Researcher: The surface this nanobody covers is a patch of mostly hydrophobic strands, bordered by loops with several polar and acidic residues. It belongs to large ribosomal subunit protein bL21 from Chlamydia trachomatis serovar L2.

The target sequence is: MEPYAVIQTGNKQYQVRKGDVIDVELLDGISEENKEVLFQDVLFTFDGEKASVGAPTVGNAVVKGELVSFVRGEKVVAYKYKKRKNYHKKIGHRQNYLRVKISDLVM

The starting nanobody is: QVQLVESGGGSVQAGGSLRLSCAASGSVSSIGRYGWFRQAPGKEREGVAALVTKTGEPYYADSVKGRFTVSLDNAKNTVYLQMNSLKPEDTALYYCAAARFVLLGSLDPKDFGYWGQGTQVTVSA

Modeller: Every structure and outcome here is computed rather than measured, so real binding may differ. Residues are numbered sequentially along each chain, without an antibody scheme. Each variant is compared with the baseline, the best design so far.

Researcher: Gly105, in the binder's CDR3 loop, has no steady contact with the target. Does Gly105Thr help, hurt or make no difference?

Modeller: It is predicted to hurt badly, leaving no reliable bound pose. The loop may need a backbone shape that glycine adopts most easily.

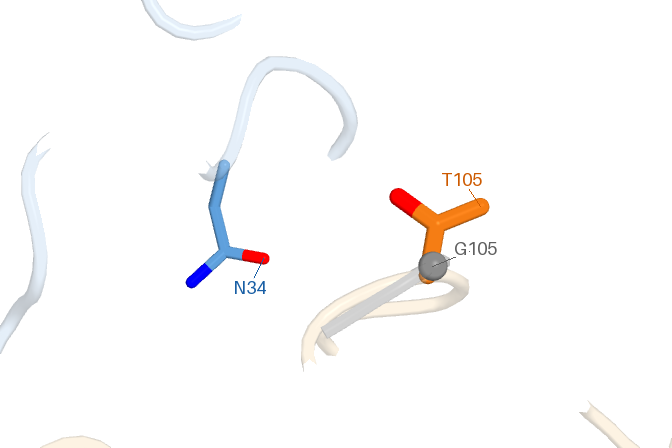
Gly105Thr overlaid on the baseline pose, with the old residue gray, the new one orange and target Asn34 blue. Only one of the repeated predictions is pictured each time, with dashes for its possible hydrogen bonds; the discussion ignores those that don't recur across predictions.

Researcher: Binder Phe101, also in CDR3, rests against target Val24, Leu27, Val37, Phe39 and Leu98, and its backbone hydrogen-bonds to Asp28. Is Phe101Lys worse than the baseline?

Modeller: Yes, it is predicted to be far worse, with no convincing complex. Burying a charge in that hydrophobic pocket is probably costly.

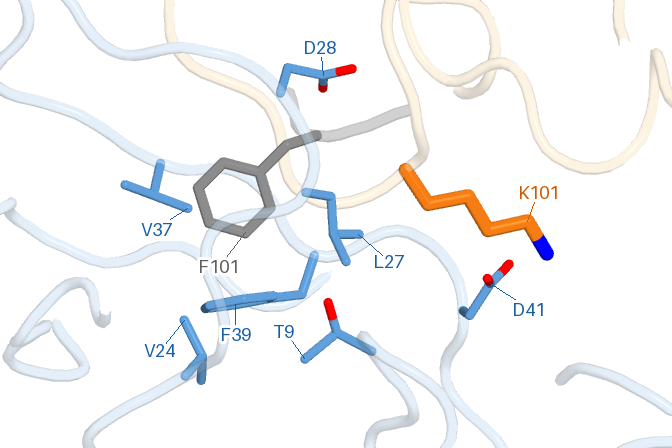
Phe101Lys overlaid on the baseline pose, with target Val24, Leu27, Asp28, Val37 and Phe39.

Researcher: Ser106 in CDR3 makes no lasting target contact. Does Ser106Gly hold on more tightly?

Modeller: Seemingly not; its modelled grip loosens sharply and its placement becomes uncertain. Contacts don't explain this, though glycine may make the loop too flexible.

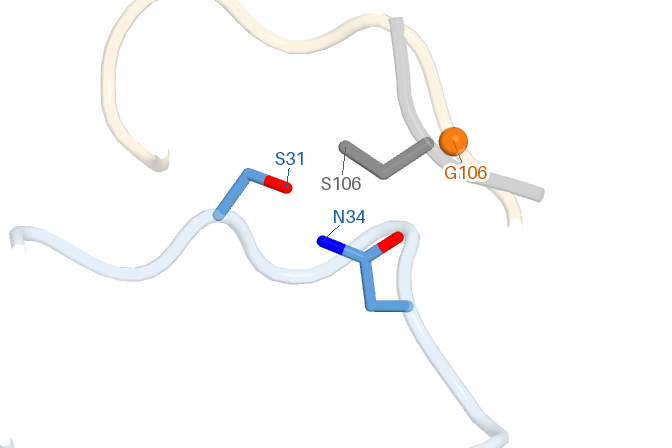
Ser106Gly overlaid on the baseline pose, with target Ser31 and Asn34.

Researcher: Asp111 in CDR3 hydrogen-bonds to the backbone and side chain of target Ser31. Tell me plainly whether Asp111Phe helps or harms.

Modeller: It greatly harms predicted binding, and no dependable pose emerges. A phenyl ring cannot make those hydrogen bonds, which likely anchor the loop.

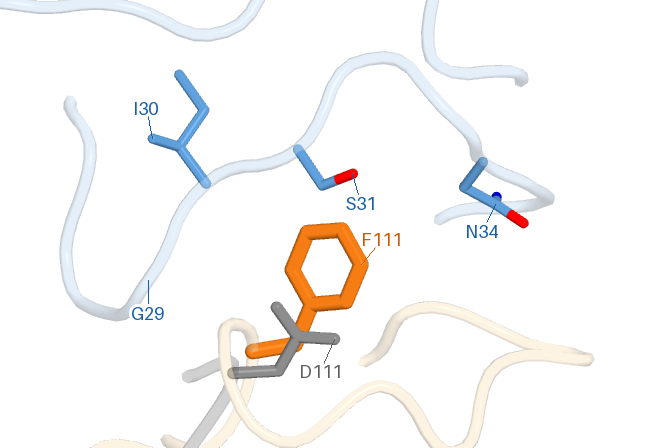
Asp111Phe with target Gly29, Ile30, Ser31 and Asn34.

Researcher: Val52, in the binder's CDR2, only grazes target Leu38 and Gln40. In which direction does Val52Ile push binding?

Modeller: Steeply downward in the prediction, with no clear docking position. Such faint contacts don't explain so large a loss.

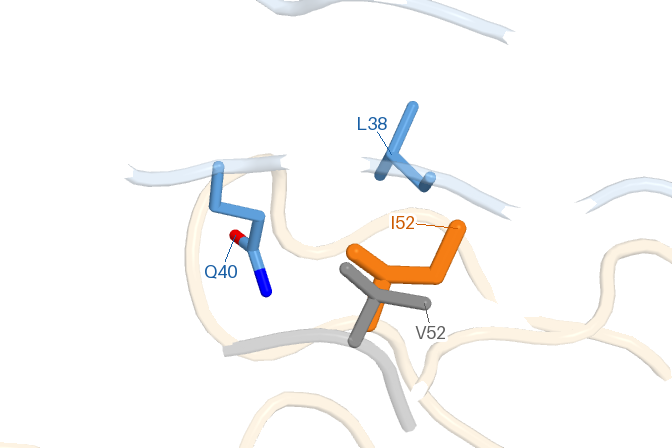
Val52Ile with target Leu38 and Gln40.

Researcher: In CDR3, Val102 pairs backbone to backbone with target Leu38 and touches Leu38 and Gln40. Binder Leu104 pairs likewise with target Glu36 and touches Glu36 and Leu38. How do you rate Val102Ile with Leu104Arg?

Modeller: They are expected to hurt severely, and the binder cannot be placed reliably. The new side chains may disturb that pairing along the target's strand, but neither can be blamed individually.

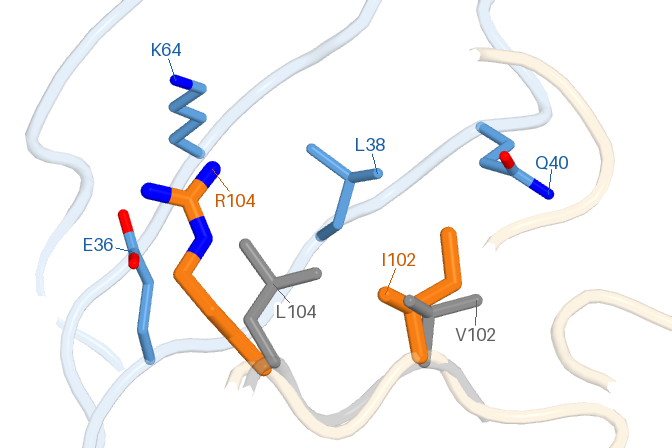
Val102Ile and Leu104Arg overlaid on the baseline pose, with target Glu36, Leu38, Gln40 and Lys64.

Researcher: Back at binder Gly105, which lacks a steady target partner, is Gly105Arg worse than the baseline?

Modeller: Yes, much worse by prediction, without a trustworthy pose. Threonine and arginine differ greatly yet fare alike, suggesting that losing glycine is the problem.

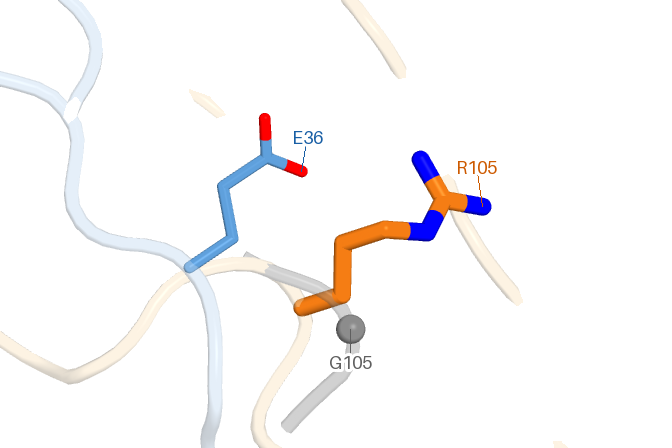
Gly105Arg overlaid on the baseline pose, with target Glu36.

Researcher: Asp111Tyr replaces the binder aspartate that hydrogen-bonds to target Ser31. Does this variant grip more tightly?

Modeller: Apparently not; the computed hold is far looser and the pose uncertain. Tyrosine has a hydroxyl, but it probably reaches too far to stand in for a compact carboxylate.

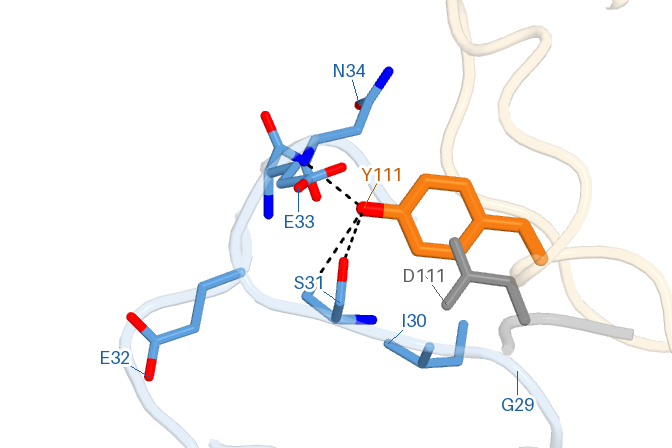
Asp111Tyr with the target stretch from Gly29 to Asn34.

Researcher: Phe101Arg changes the binder ring that sits among target Val24, Leu27, Val37, Phe39 and Leu98. Plainly, does it help or harm?

Modeller: It harms modelled binding heavily, leaving no credible arrangement. As with lysine, a long charged side chain seems unsuited to this greasy pocket.

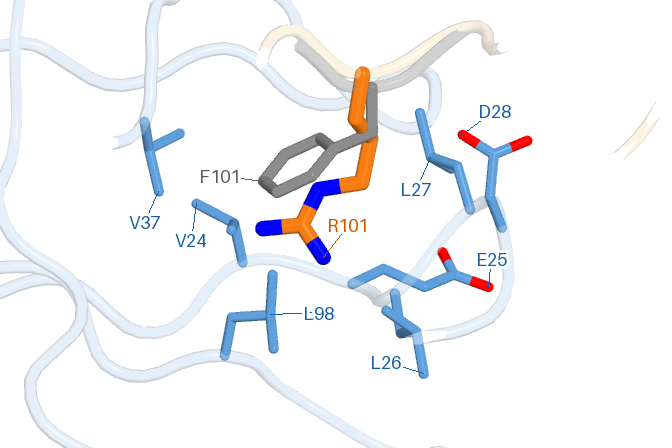
Phe101Arg overlaid on the baseline pose, with target Val24, Leu27, Asp28, Val37 and Leu98.

Researcher: Binder Leu104 lies against target Glu36 and Leu38. Which way does Leu104Trp move binding?

Modeller: Far downward, the prediction says, with no settled pose. Tryptophan is still hydrophobic, but its bulk may disrupt the backbone pairing with target Glu36.

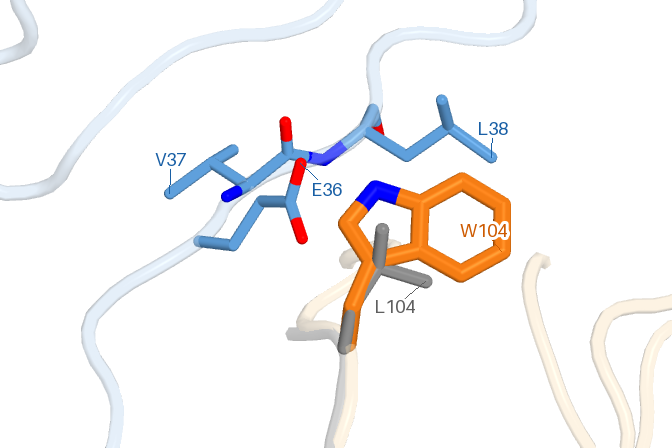
Leu104Trp overlaid on the baseline pose, with target Glu36, Val37 and Leu38.

Researcher: Thr55 in CDR2 brushes target Leu38, Gln40 and Val62, while Lys110 in CDR3 leans on target Ser31. Rate Thr55Ile with Lys110Tyr: helpful, hurtful or neutral?

Modeller: About neutral in the prediction, so the starting design remains the baseline. Binder Ile55 still only brushes the same residues, and Tyr110 spreads over target Gly29, Ile30 and Ser31. Meanwhile, binder Phe101 gains target Leu26 and Ile30 but loses Val37 and Phe39, so gains and losses may cancel.

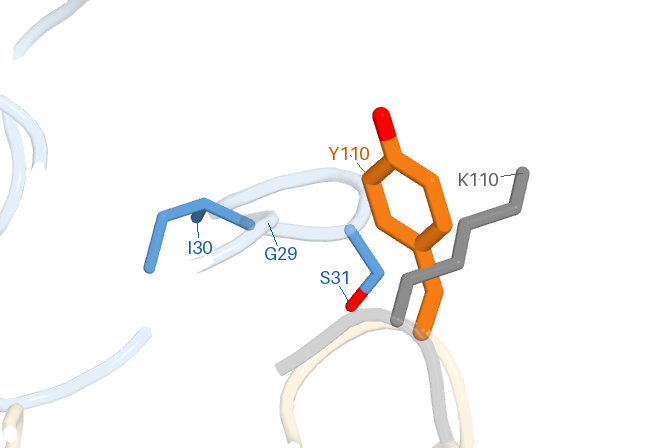
Lys110Tyr with target Gly29, Ile30 and Ser31.

Researcher: Leu103 in CDR3 sits against target Ile30. Does Leu103Met bind worse than the baseline?

Modeller: Yes, it is expected to bind far worse, and its position is unresolved. Hydrophobicity alone seems insufficient here; slender, flexible methionine may fill the space poorly.

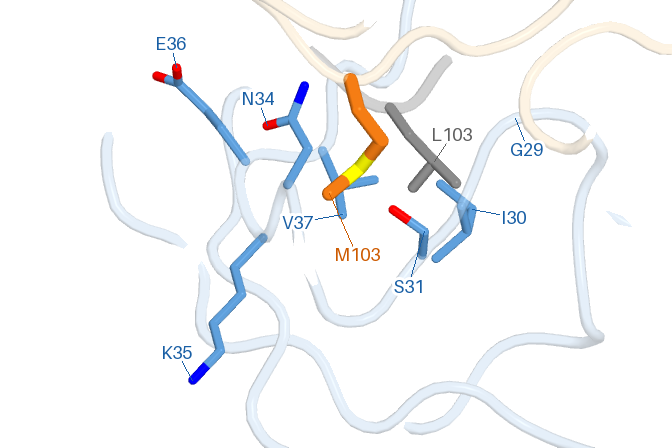
Leu103Met with target Ile30, Lys35, Val37 and their neighbours.

Researcher: Binder Val52 skims target Leu38 and Gln40, and binder Leu103 meets target Ile30. Does Val52Ile with Leu103Ser hold on more tightly?

Modeller: Seemingly not; the predicted grip weakens greatly, with no reliable pose. Serine probably gives up hydrophobic packing, but Val52Ile is already damaging alone, so serine's share is unknown.

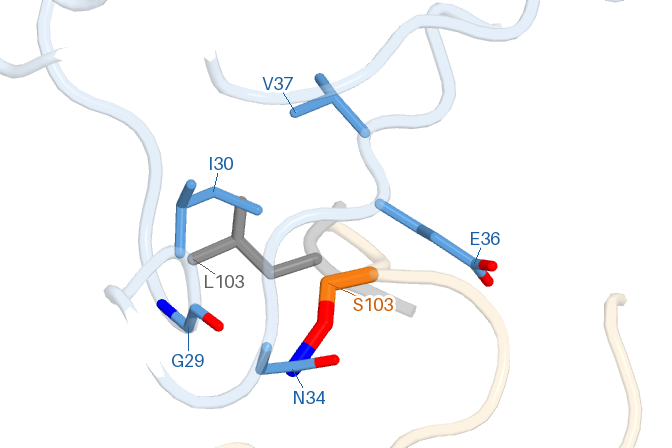
Leu103Ser with target Gly29, Ile30, Asn34, Glu36 and Val37.

Researcher: In CDR2, Thr55 lightly touches target Leu38, Gln40 and Val62, and Gly56 has no steady contact. Tell me whether Thr55Ile with Gly56Arg helps or harms.

Modeller: The pair helps predicted binding, and both mutations enter the baseline. Ile55 now presses against target Leu38, and its backbone hydrogen-bonds to Gln40. Arg56 finds no steady partner. Isoleucine plausibly suits the hydrophobic leucine, while arginine may influence the loop's shape. Neither earns sole credit, since Thr55Ile also appears in the neutral variant.

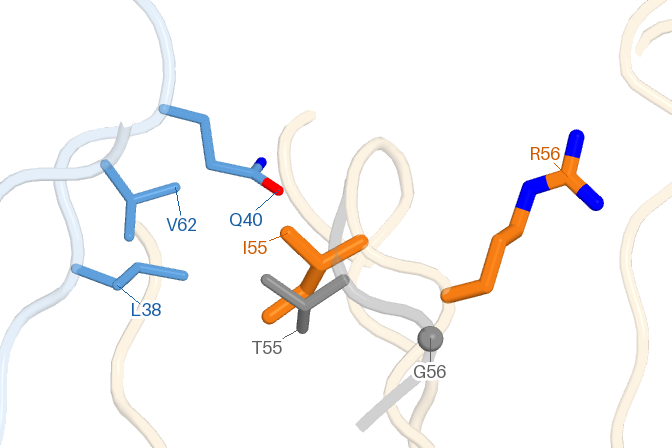
Thr55Ile and Gly56Arg with target Leu38, Gln40 and Val62.

Researcher: On this baseline, the backbone of Gly32 in CDR1 hydrogen-bonds to target Gln40. Asp108 in CDR3 touches target Ser31, near the similarly charged Glu33. Where does Gly32Leu with Asp108Ser push binding?

Modeller: Sharply downward as computed, with no convincing pose. Leucine may crowd target Gln40, outweighing any relief of charge repulsion, but the two mutations' effects cannot be separated.

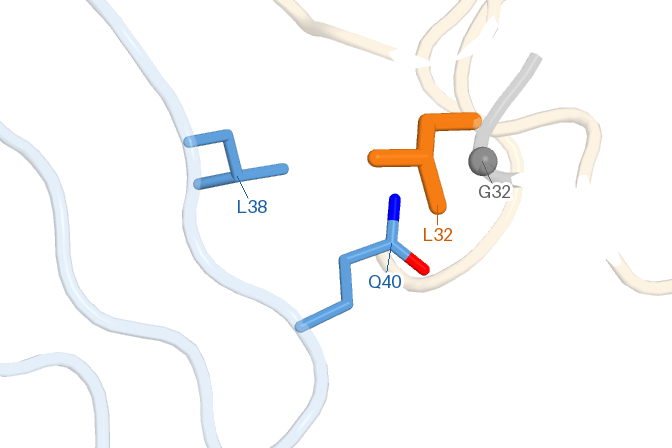
Gly32Leu with target Leu38 and Gln40.

Researcher: Binder Phe101 fills the target's hydrophobic pocket, and binder Leu104 lies along target Glu36 and Leu38. How does Phe101Tyr with Leu104Asn rate?

Modeller: It is predicted to hurt badly, leaving the complex ill defined. Burying a hydroxyl, losing leucine's packing, or both could be responsible.

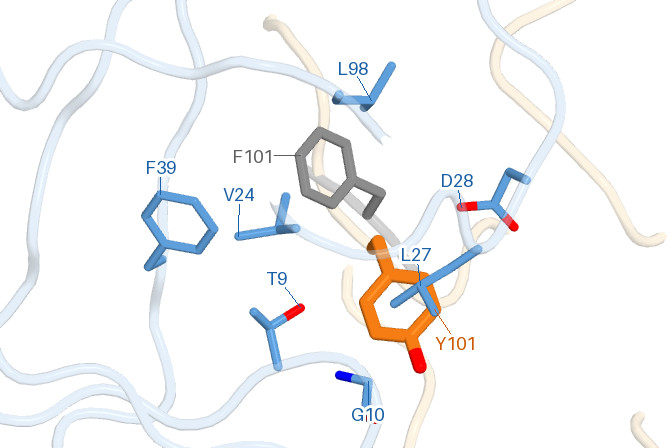
Phe101Tyr overlaid on the baseline pose, with target Val24, Leu27, Asp28, Phe39 and Leu98.

Researcher: In the current baseline, binder Leu103 contacts target Ile30 and Val37. Is Leu103Phe worse?

Modeller: No, it is predicted to be better, and it is kept. Phe103 retains those contacts and also reaches target Lys35 and Leu98. A broad, rigid ring probably fills this hollow better than leucine or flexible methionine.

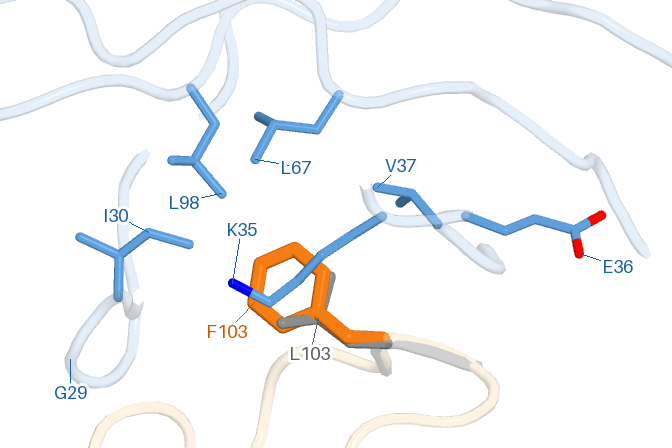
Leu103Phe with target Ile30, Lys35, Val37, Leu67 and Leu98.

Researcher: Which design is best overall?

Modeller: The one carrying Thr55Ile, Gly56Arg and Leu103Phe. Its predicted binding is far better than the starting design's, though confidence in the interface is only moderate.

Its sequence is: QVQLVESGGGSVQAGGSLRLSCAASGSVSSIGRYGWFRQAPGKEREGVAALVTKIREPYYADSVKGRFTVSLDNAKNTVYLQMNSLKPEDTALYYCAAARFVFLGSLDPKDFGYWGQGTQVTVSA

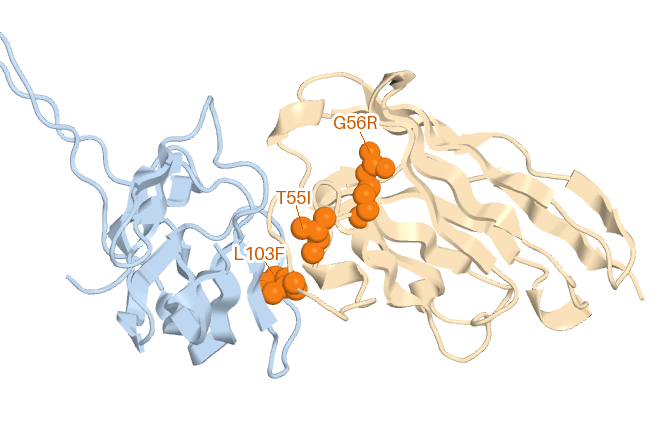
The final complex, with the target pale blue, the binder pale orange and the side chains changed by Thr55Ile, Gly56Arg and Leu103Phe as orange spheres.

Researcher: What does this target want from a binder?

Modeller: The predictions favor a hydrophobic core built from CDR3. Binder Phe101 occupies the pocket formed by target Val24, Leu27, Val37, Phe39 and Leu98, with binder Phe103 beside it against target Ile30. The binder's aliphatic Val102 and Leu104 pair their backbones with target Leu38 and Glu36. In CDR2, the favored combination is Ile55, resting on target Leu38, together with Arg56.

Polar contacts surround that core. Binder Arg100 forms a salt bridge with target Asp28, and the backbones of binder Gly32 and Lys54 hydrogen-bond to target Gln40. Binder Asp111 supplies a short acidic side chain for target Ser31 and, in the final design, Lys35.

On the binder, the predictions disfavor positive charge at 101, methionine at 103, tryptophan at 104 and aromatic rings at 111. They also favor keeping Val52, Gly105 and Ser106, which hardly meet the target but may hold the binding loops in shape.